Side-chain substitutions in a minibinder against a HicA family toxin

The starting design was a 94-residue minibinder modelled against a type II toxin-antitoxin system HicA family toxin from a Bacteroidota bacterium. Every structure and binding outcome described here was computed, and none was measured.

Target sequence: MRAGPKALAELEALFRRNGYTLKYLKGPFRGGACRLYDNKLVVINAIYPPAGRVRALAMIAEQIMDKLDLTPEEKDLIQRLAL

Starting design: EVKLNVKIPKSLAKKMSKEEIEALESVLVRKLSDGSLVARSRKGNVEGIFVDEDTGFVYMGIRSKGKTRAFAIDLNTKEVVEAEMNFLPLSASQ

Predicted complex (target, then binder):
């Protein structure tokens, strides 16, 4: 799967199924995952086009893979898109 | 730009480096032309900082002593709490 709108939608759904709220915000960051109390949040800089968002989401998912409930297919997708 | 006058609980401050405390005490917030809020800190090695207006927190990742710790500032009370955070690097070569 290429880094396009379909991949973006699949990664967003993956995070949402795991209880994360996704936000696209401006600021001095590329992206990150945050947890505070019951809030689980994934933030990506709004300046990035869809391909940049896909890569950032995949890299975040790879960093916190042990905290996500993933199918083998989802793990493979994350690893390919984070390259 | 408006400085956040943060309140760091004594129990948390005892577990923080001087660099972490200085970074949190130096946070500035400004409003962009589209109405959104952004934050930055004047001090410290900040790996990322952003404002979540929906929950009313500023999230901040600070690198100190080779480790990154995350904090959140409640925009209403100005109290600082520890958070969990993973930030991507800002490097152009990925």
């Amino acid at each position: 799967m290429r880094a396009g709108p379909k991949a973006l939608a699949e990664l967003e759904a993956l995070f949402r199924r795991n209880g994360y709220t996704l936000k696209y915000l401006k600021g001095p960051f590329r992206g990150g995952a945050c947890r505070l109390y019951d809030n689980k949040l994934v933030v990506i800089n709004a300046i990035y086009p869809p391909a940049g968002r896909v890569r950032a989401l995949a890299m975040i998912a790879e960093q916190i893979m042990d905290k996500l409930d993933l199918t083998p297919e989802e793990k493979d997708l994350i690893q390919r898109l984070a390259l | 730009e408006v400085k956040l006058n943060v309140k760091i609980p004594k129990s948390l401050a005892k577990k923080m480096s001087k660099e972490e405390i200085e970074a949190l005490e130096s946070v500035l917030v400004r409003k962009l032309s589209d109405g959104s809020l952004v934050a930055r800190s004047r001090k410290g090695n900040v790996e990322g900082i952003f404002v979540d207006e929906d929950t009313g927190f500023v999230y901040m990742g600070i690198r100190s002593k080779g480790k990154t710790r995350a904090f959140a500032i409640d925009l209403n009370t100005k109290e600082v709490v520890e958070a969990e955070m993973n930030f991507l690097p800002l490097s152009a070569s990925q």

The binder's seventh strand paired with the target's through backbone hydrogen bonds, from binder Glu84 to target Arg35 and from binder Asn86 to target Ala33. Binder Phe50, Phe57 and Tyr59 covered a nonpolar face that included target Leu25, Phe29, Cys34, Leu36, Leu41 and Val43. Binder Leu88 reached the target helix at Ala56, Met59 and Ile60, while binder Asp52 and Asp54 formed salt bridges with target Lys23.

Each variant was compared with the parent sequence, meaning the best design at that point. All substitutions were in the binder.

1. Predicted binding by the Asp34Asn+Phe50Asn+Ala83Glu variant trailed far behind that of the parent sequence. No reliable pose emerged. Phe50 had rested on target Leu25, Phe29, Cys34, Leu41 and Val43, a patch that a small amide probably covers poorly. Glu83 also introduced charge where alanine had touched target Leu36.

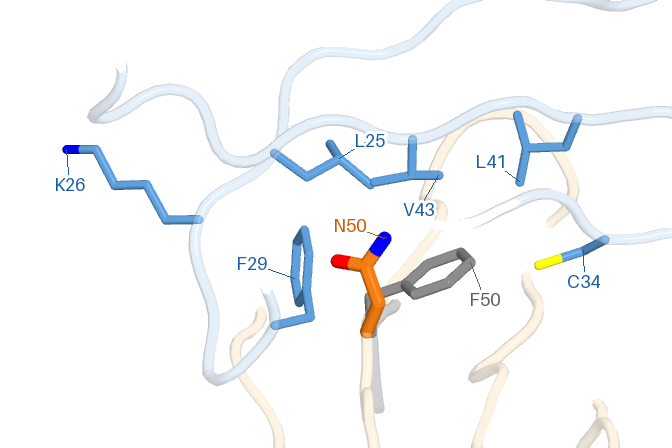
Phe50Asn overlaid on the parent pose near target Leu25, Phe29 and Val43, with the old side chain gray, the new one orange and target residues blue. In every panel, a dashed line is a polar contact in that particular model; only those that persist from model to model count as bonds in the text.

2. With Val51Met+Ala83Ile+Leu88Ser, the binder was expected to bind much less tightly. Ser88 kept the backbone bond to target Gly31 and hydrogen-bonded to target Arg30, but lost leucine's contacts with target Ala56 and Met59. Ile83 gained target Cys34, while Phe50 lost target Cys34 and Leu41. The new polar bond apparently could not offset the lost nonpolar packing.

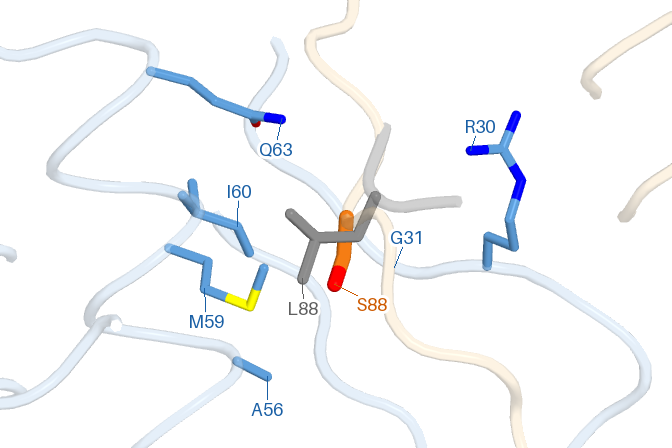
Leu88Ser beside target Arg30, Gly31, Ala56, Met59 and Ile60.

3. The predicted effect of Phe50Asp+Glu82Pro+Gln94Glu on binding was strongly negative. The complex could not be modelled with confidence. Burying a carboxylate in place of Phe50 would carry a desolvation cost, and proline may have distorted the binder's sixth strand.

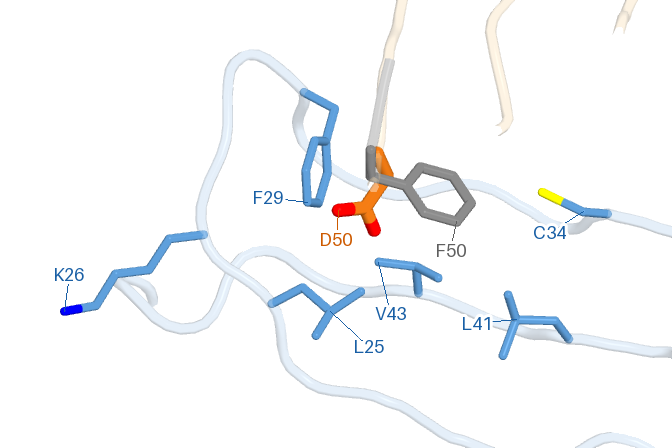
Phe50Asp overlaid on the parent pose near target Leu25, Phe29, Cys34 and Val43.

4. Modelled binding by the Thr55Asn+Phe57Leu+Tyr59Arg variant fell below that of the parent sequence. Asn55 and Arg59 both hydrogen-bonded to target Asn39. However, Arg59 lost tyrosine's contact with target Leu36, which Leu57 only grazed, and Asp52 lost its salt bridge to target Lys23. Uncovering that leucine plausibly outweighed the polar gains.

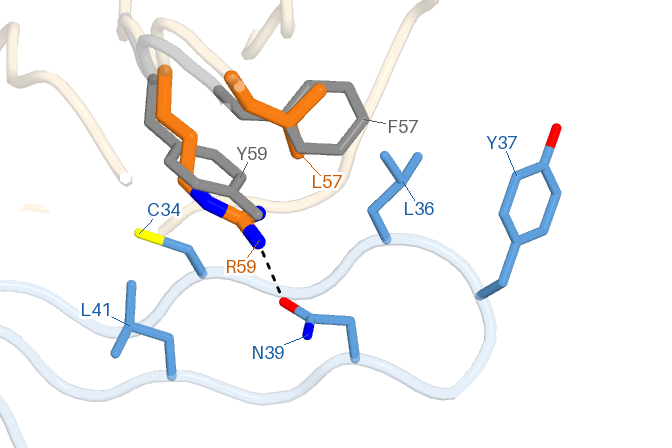
Tyr59Arg and Phe57Leu beside target Cys34, Leu36, Asn39 and Leu41.

5. With Ser11Glu+Thr55Ser+Phe87Met, the binder was expected to bind more tightly. Phe87 had touched only target Phe29, whereas Met87 also lay against target Gly31 and Gly32, suggesting that a flexible chain followed this surface better. Glu11 and Ser55 made no persistent target contact, though their contribution could not be excluded. Elsewhere, Ala72 met target Leu36, and Glu84 exchanged a salt bridge with target Lys67 for packing against target Arg35. This variant became the parent sequence.

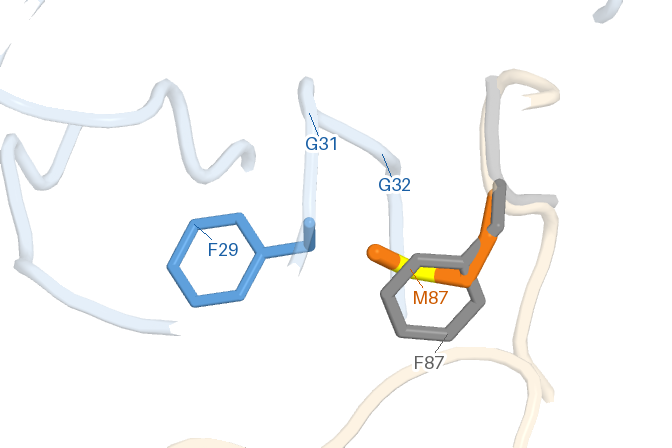
Phe87Met beside target Phe29, Gly31 and Gly32.

6. The computed effect of Glu84Asp+Asn86Asp+Met87Arg on binding was sharply negative. No dependable pose was obtained. Asn86 had contacted target Ile64 and Met87 target Phe29, so the new charges may have been ill suited to these nonpolar neighbours.

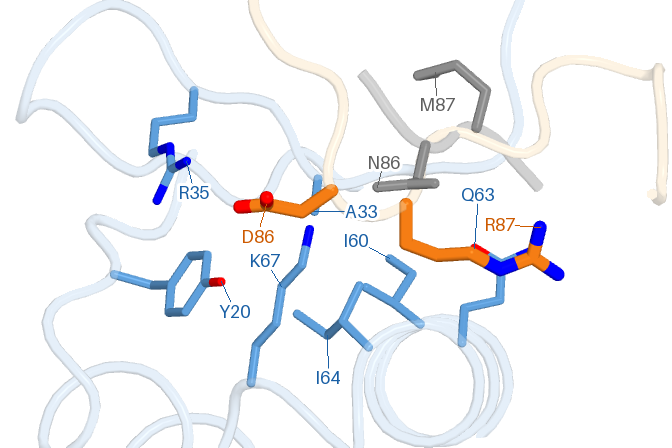
Met87Arg and Asn86Asp overlaid on the parent pose near target Ala33, Ile64 and Lys67.

7. Predicted binding by the Phe50Ile+Phe57Leu+Met85Trp variant trailed that of the parent sequence. Ile50 retained target Phe29 and Val43 but not Leu25 or Cys34, suggesting that it was too small for the patch. Leu57 still touched target Leu36, and Trp85, despite its bulk, touched only target Cys34, as methionine had. Contacts with target Lys26 and Pro28 were also lost.

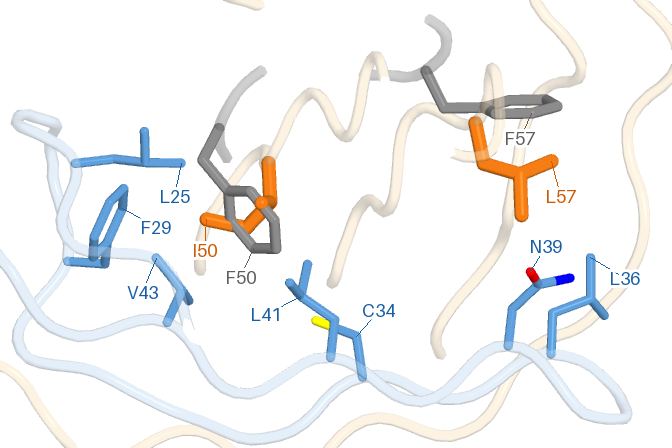
Phe50Ile and Phe57Leu beside target Leu25, Phe29, Leu36 and Val43.

8. With Ile49Thr+Ala72Asp+Glu84Ile, the binder was expected to bind far more weakly. Its placement on the target was uncertain. Asp72 put a charge where alanine had met target Leu36, and Thr49 offered less nonpolar surface to target Pro28. Either might have contributed, and Ile84 could not be judged separately.

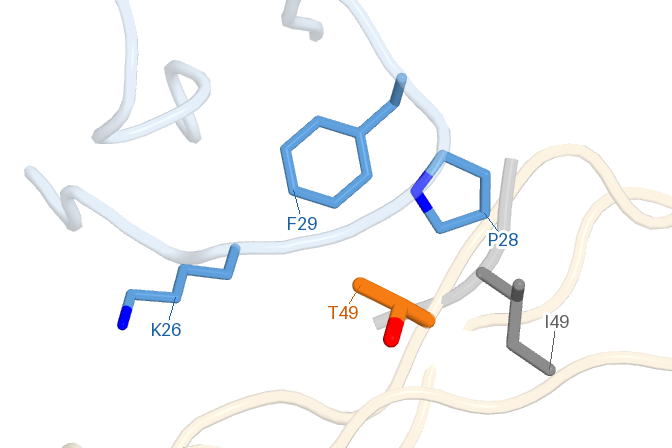
Ile49Thr overlaid on the parent pose near target Lys26, Pro28 and Phe29.

9. The predicted effect of Val38Tyr+Glu84Val+Leu90Tyr on binding was positive. Tyr38 extended valine's contact with target Lys26 to Gly27 and Pro28, and Tyr90 met target Pro28 where leucine had met Phe29. Aromatic rings pack well against proline, which may explain part of the gain. Val84, which favors strand conformations, preserved the backbone bond and packing with target Arg35. All three substitutions were carried into the new parent sequence.

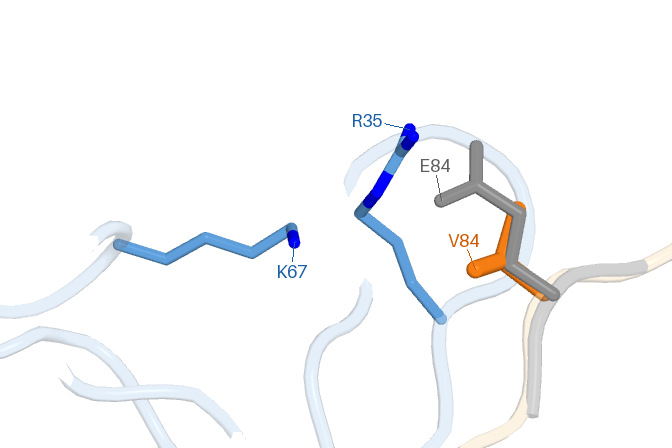
Glu84Val beside target Arg35 and Lys67.

10. Modelled binding by the Tyr59Leu+Asn86Thr+Ala92Tyr variant fell far short of that of the parent sequence. No credible complex resulted. Leucine may have been too short to span target Cys34, Leu36 and Leu41 as Tyr59 had, while Thr86 altered the paired strand beside target Ile64.

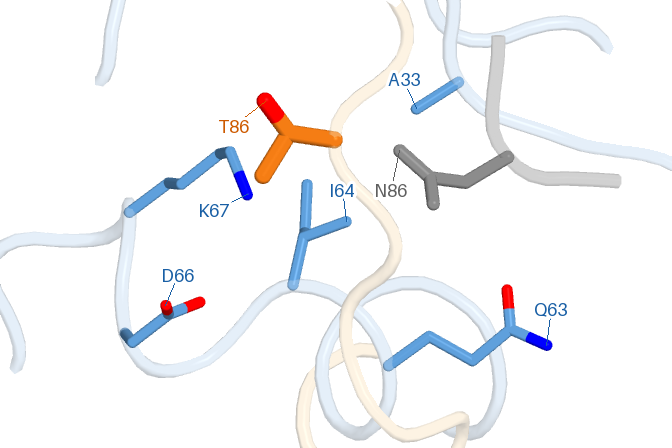
Asn86Thr overlaid on the parent pose near target Ala33, Gln63 and Ile64.

11. With Ile49Leu+Phe57Met+Gln94Asn, the binder was expected to bind about as tightly. Met57 maintained contact with target Leu36, Leu49 only brushed target Pro28, and residue 94 remained without a steady partner. Phe50 regained target Leu41, perhaps offsetting the contacts that Leu32 and Asp34 lost with target Lys26. The parent sequence was retained.

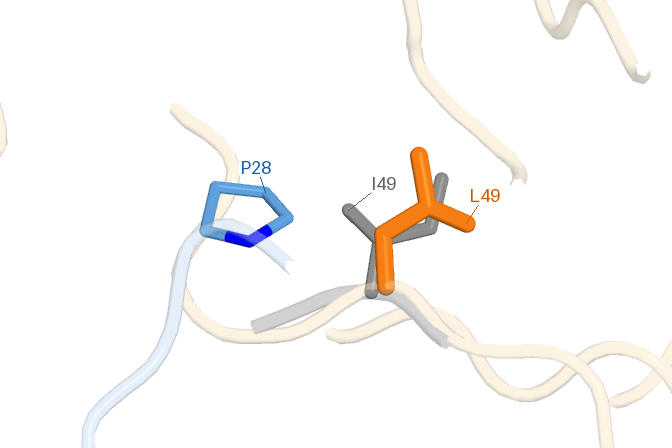
Ile49Leu beside target Pro28.

12. The computed effect of Leu32Phe+Tyr59Leu+Ala72Phe on binding was strongly negative. The pose was unresolved. Besides removing the Tyr59 ring, the variant put bulky rings where Ala72 had met target Leu36 and Leu32 had met target Lys26, possibly crowding the interface.

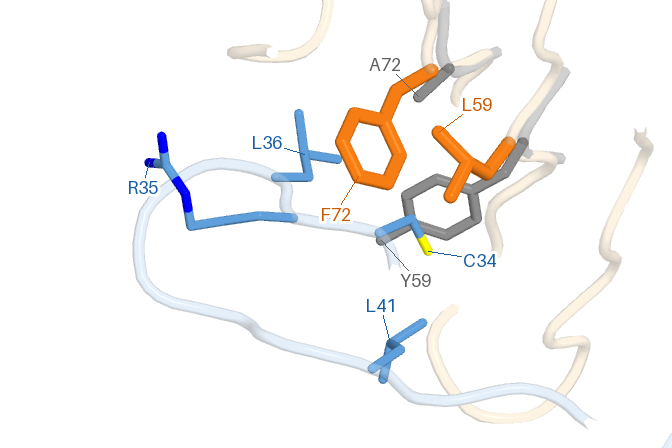
Ala72Phe and Tyr59Leu overlaid on the parent pose near target Cys34, Leu36 and Leu41.

13. Predicted binding by the Val51Ile+Tyr59Arg+Met85Glu variant lagged far behind that of the parent sequence. No trustworthy arrangement was found. Tyr59 and Met85 had both covered target Cys34, and charges at both positions probably suited this nonpolar site badly.

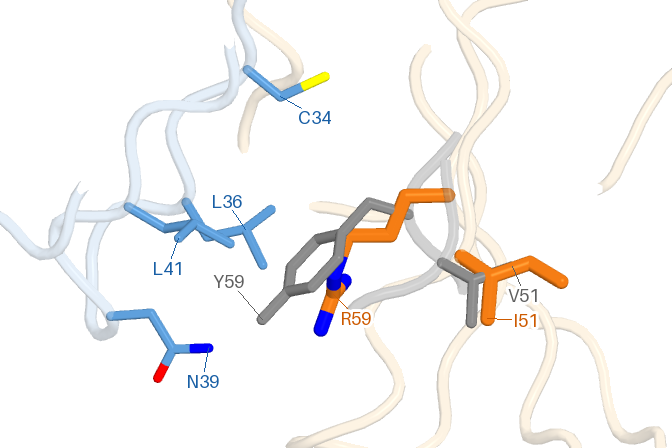
Tyr59Arg and Val51Ile near target Cys34, Leu36 and Leu41.

14. With Ala39Gly+Phe57Leu+Glu82Ala, the binder was expected to bind much less tightly. It had no well-defined pose. Ala39 and Glu82 had scarcely touched the target, and Leu57 had permitted a pose in variants 4 and 7, so the contacts did not explain a loss this large. Glycine may have destabilized the binder's second strand.

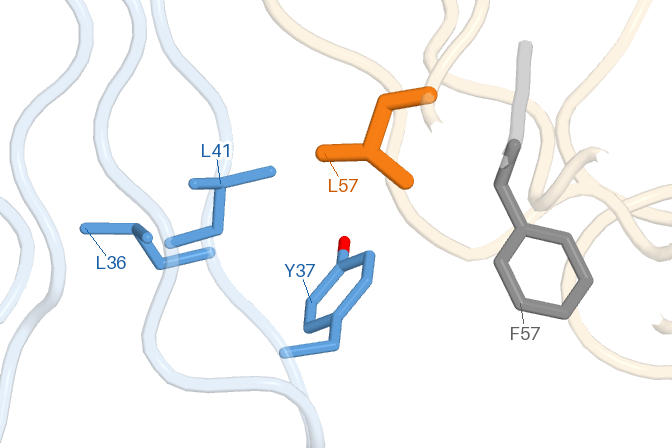
Phe57Leu near target Leu36, Tyr37 and Leu41.

15. The predicted effect of Phe50Tyr+Glu82Leu+Ala83Arg on binding was severely negative. The model did not settle on a binding mode. Tyrosine's hydroxyl may have lacked room or a partner in the patch occupied by Phe50, although Arg83, near target Arg35, could also have caused repulsion.

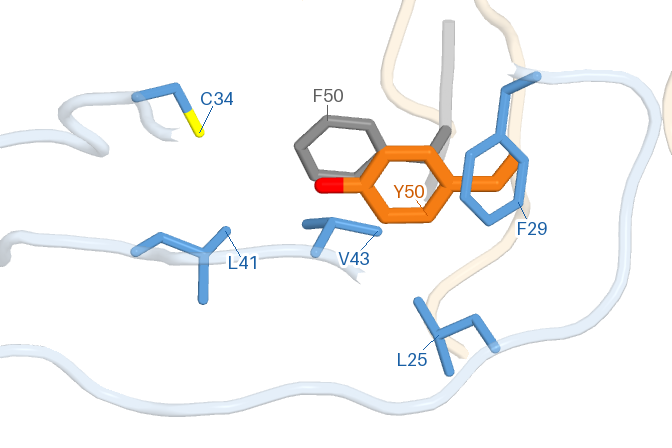
Phe50Tyr near target Leu25, Phe29, Cys34 and Val43.

16. Modelled binding by the Tyr38Val+Tyr59Leu+Leu88Ile variant was far below that of the parent sequence. Docking was again uncertain. The variant removed the rings that had covered target Pro28 and Leu36, and changed the branching of the side chain facing target Ala56, Met59 and Ile60. Their separate costs were unknown.

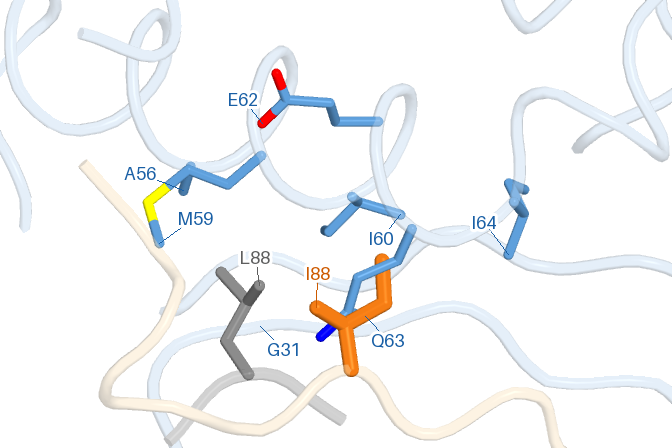
Leu88Ile overlaid on the parent pose near target Gly31, Ala56, Met59 and Ile60.

17. With Phe57Tyr+Asn86Leu+Met87Arg, the binder was expected to bind far less tightly. No convincing pose appeared. As in variant 6, Asn86 was replaced and arginine took methionine's place by target Phe29, Gly31 and Gly32, implicating this part of the strand without distinguishing the two positions.

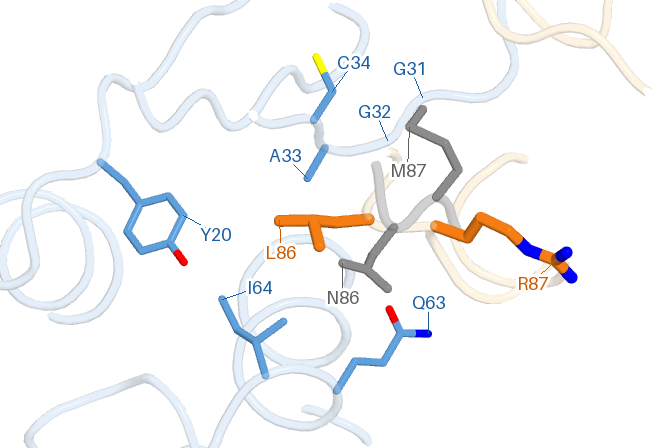
Asn86Leu and Met87Arg near target Gly31, Gly32, Ala33 and Ile64.

18. The computed effect of Tyr59Gly+Tyr90Trp+Ala92Ser on binding was strongly negative. Gly59 gave up tyrosine's contacts with target Cys34, Leu36 and Leu41, although Phe57 now reached Leu41. Trp90 left target Pro28 and merely skimmed target Arg30. Lost packing at both sites was the likely cause.

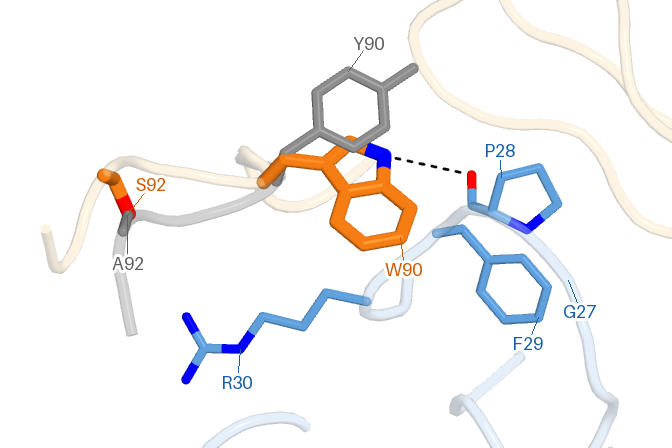
Tyr90Trp and Ala92Ser near target Gly27, Pro28, Phe29 and Arg30.

The best design overall was variant 9, which differed from the start by Ser11Glu+Val38Tyr+Thr55Ser+Glu84Val+Phe87Met+Leu90Tyr. It was predicted to bind far better than the starting design, with a confidently modelled interface.

Final design: EVKLNVKIPKELAKKMSKEEIEALESVLVRKLSDGSLYARSRKGNVEGIFVDEDSGFVYMGIRSKGKTRAFAIDLNTKEVVEAVMNMLPYSASQ

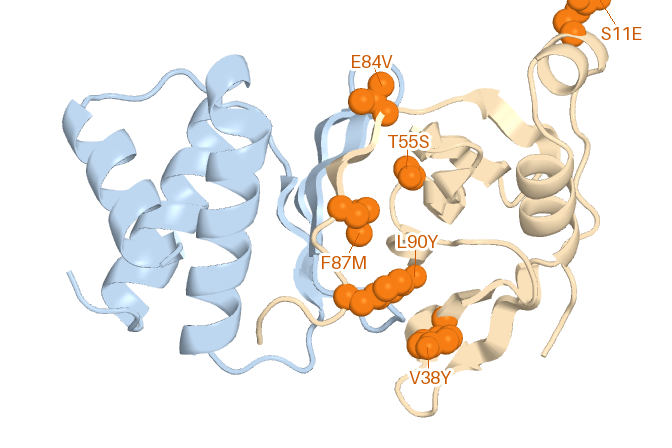
The final complex, with the target pale blue, the binder pale orange and side chains differing from the start as orange spheres.

No substitution was tested alone, so preferences at individual positions remained inferences. The predictions favored a binder that paired its backbone with target Ala33 and Arg35 through Asn86 and Val84, and with target Gly31 through Leu88, whose side chain reached the target helix. They favored Phe50 on the patch around target Leu25 and Phe29, and Tyr59 across target Cys34, Leu36 and Leu41. Every variant replacing either ring was predicted to bind worse.

Around this core, the favored binder side chains were phenylalanine or methionine at 57 and a small alanine at 72 against target Leu36, methionine at 85 and 87, and tyrosines at 38 and 90 against target Pro28, with aspartates at 52 and 54 meeting target Lys23. The predictions argued against placing charge on the nonpolar face, shrinking the side chains that covered it, or trading that packing for peripheral hydrogen bonds.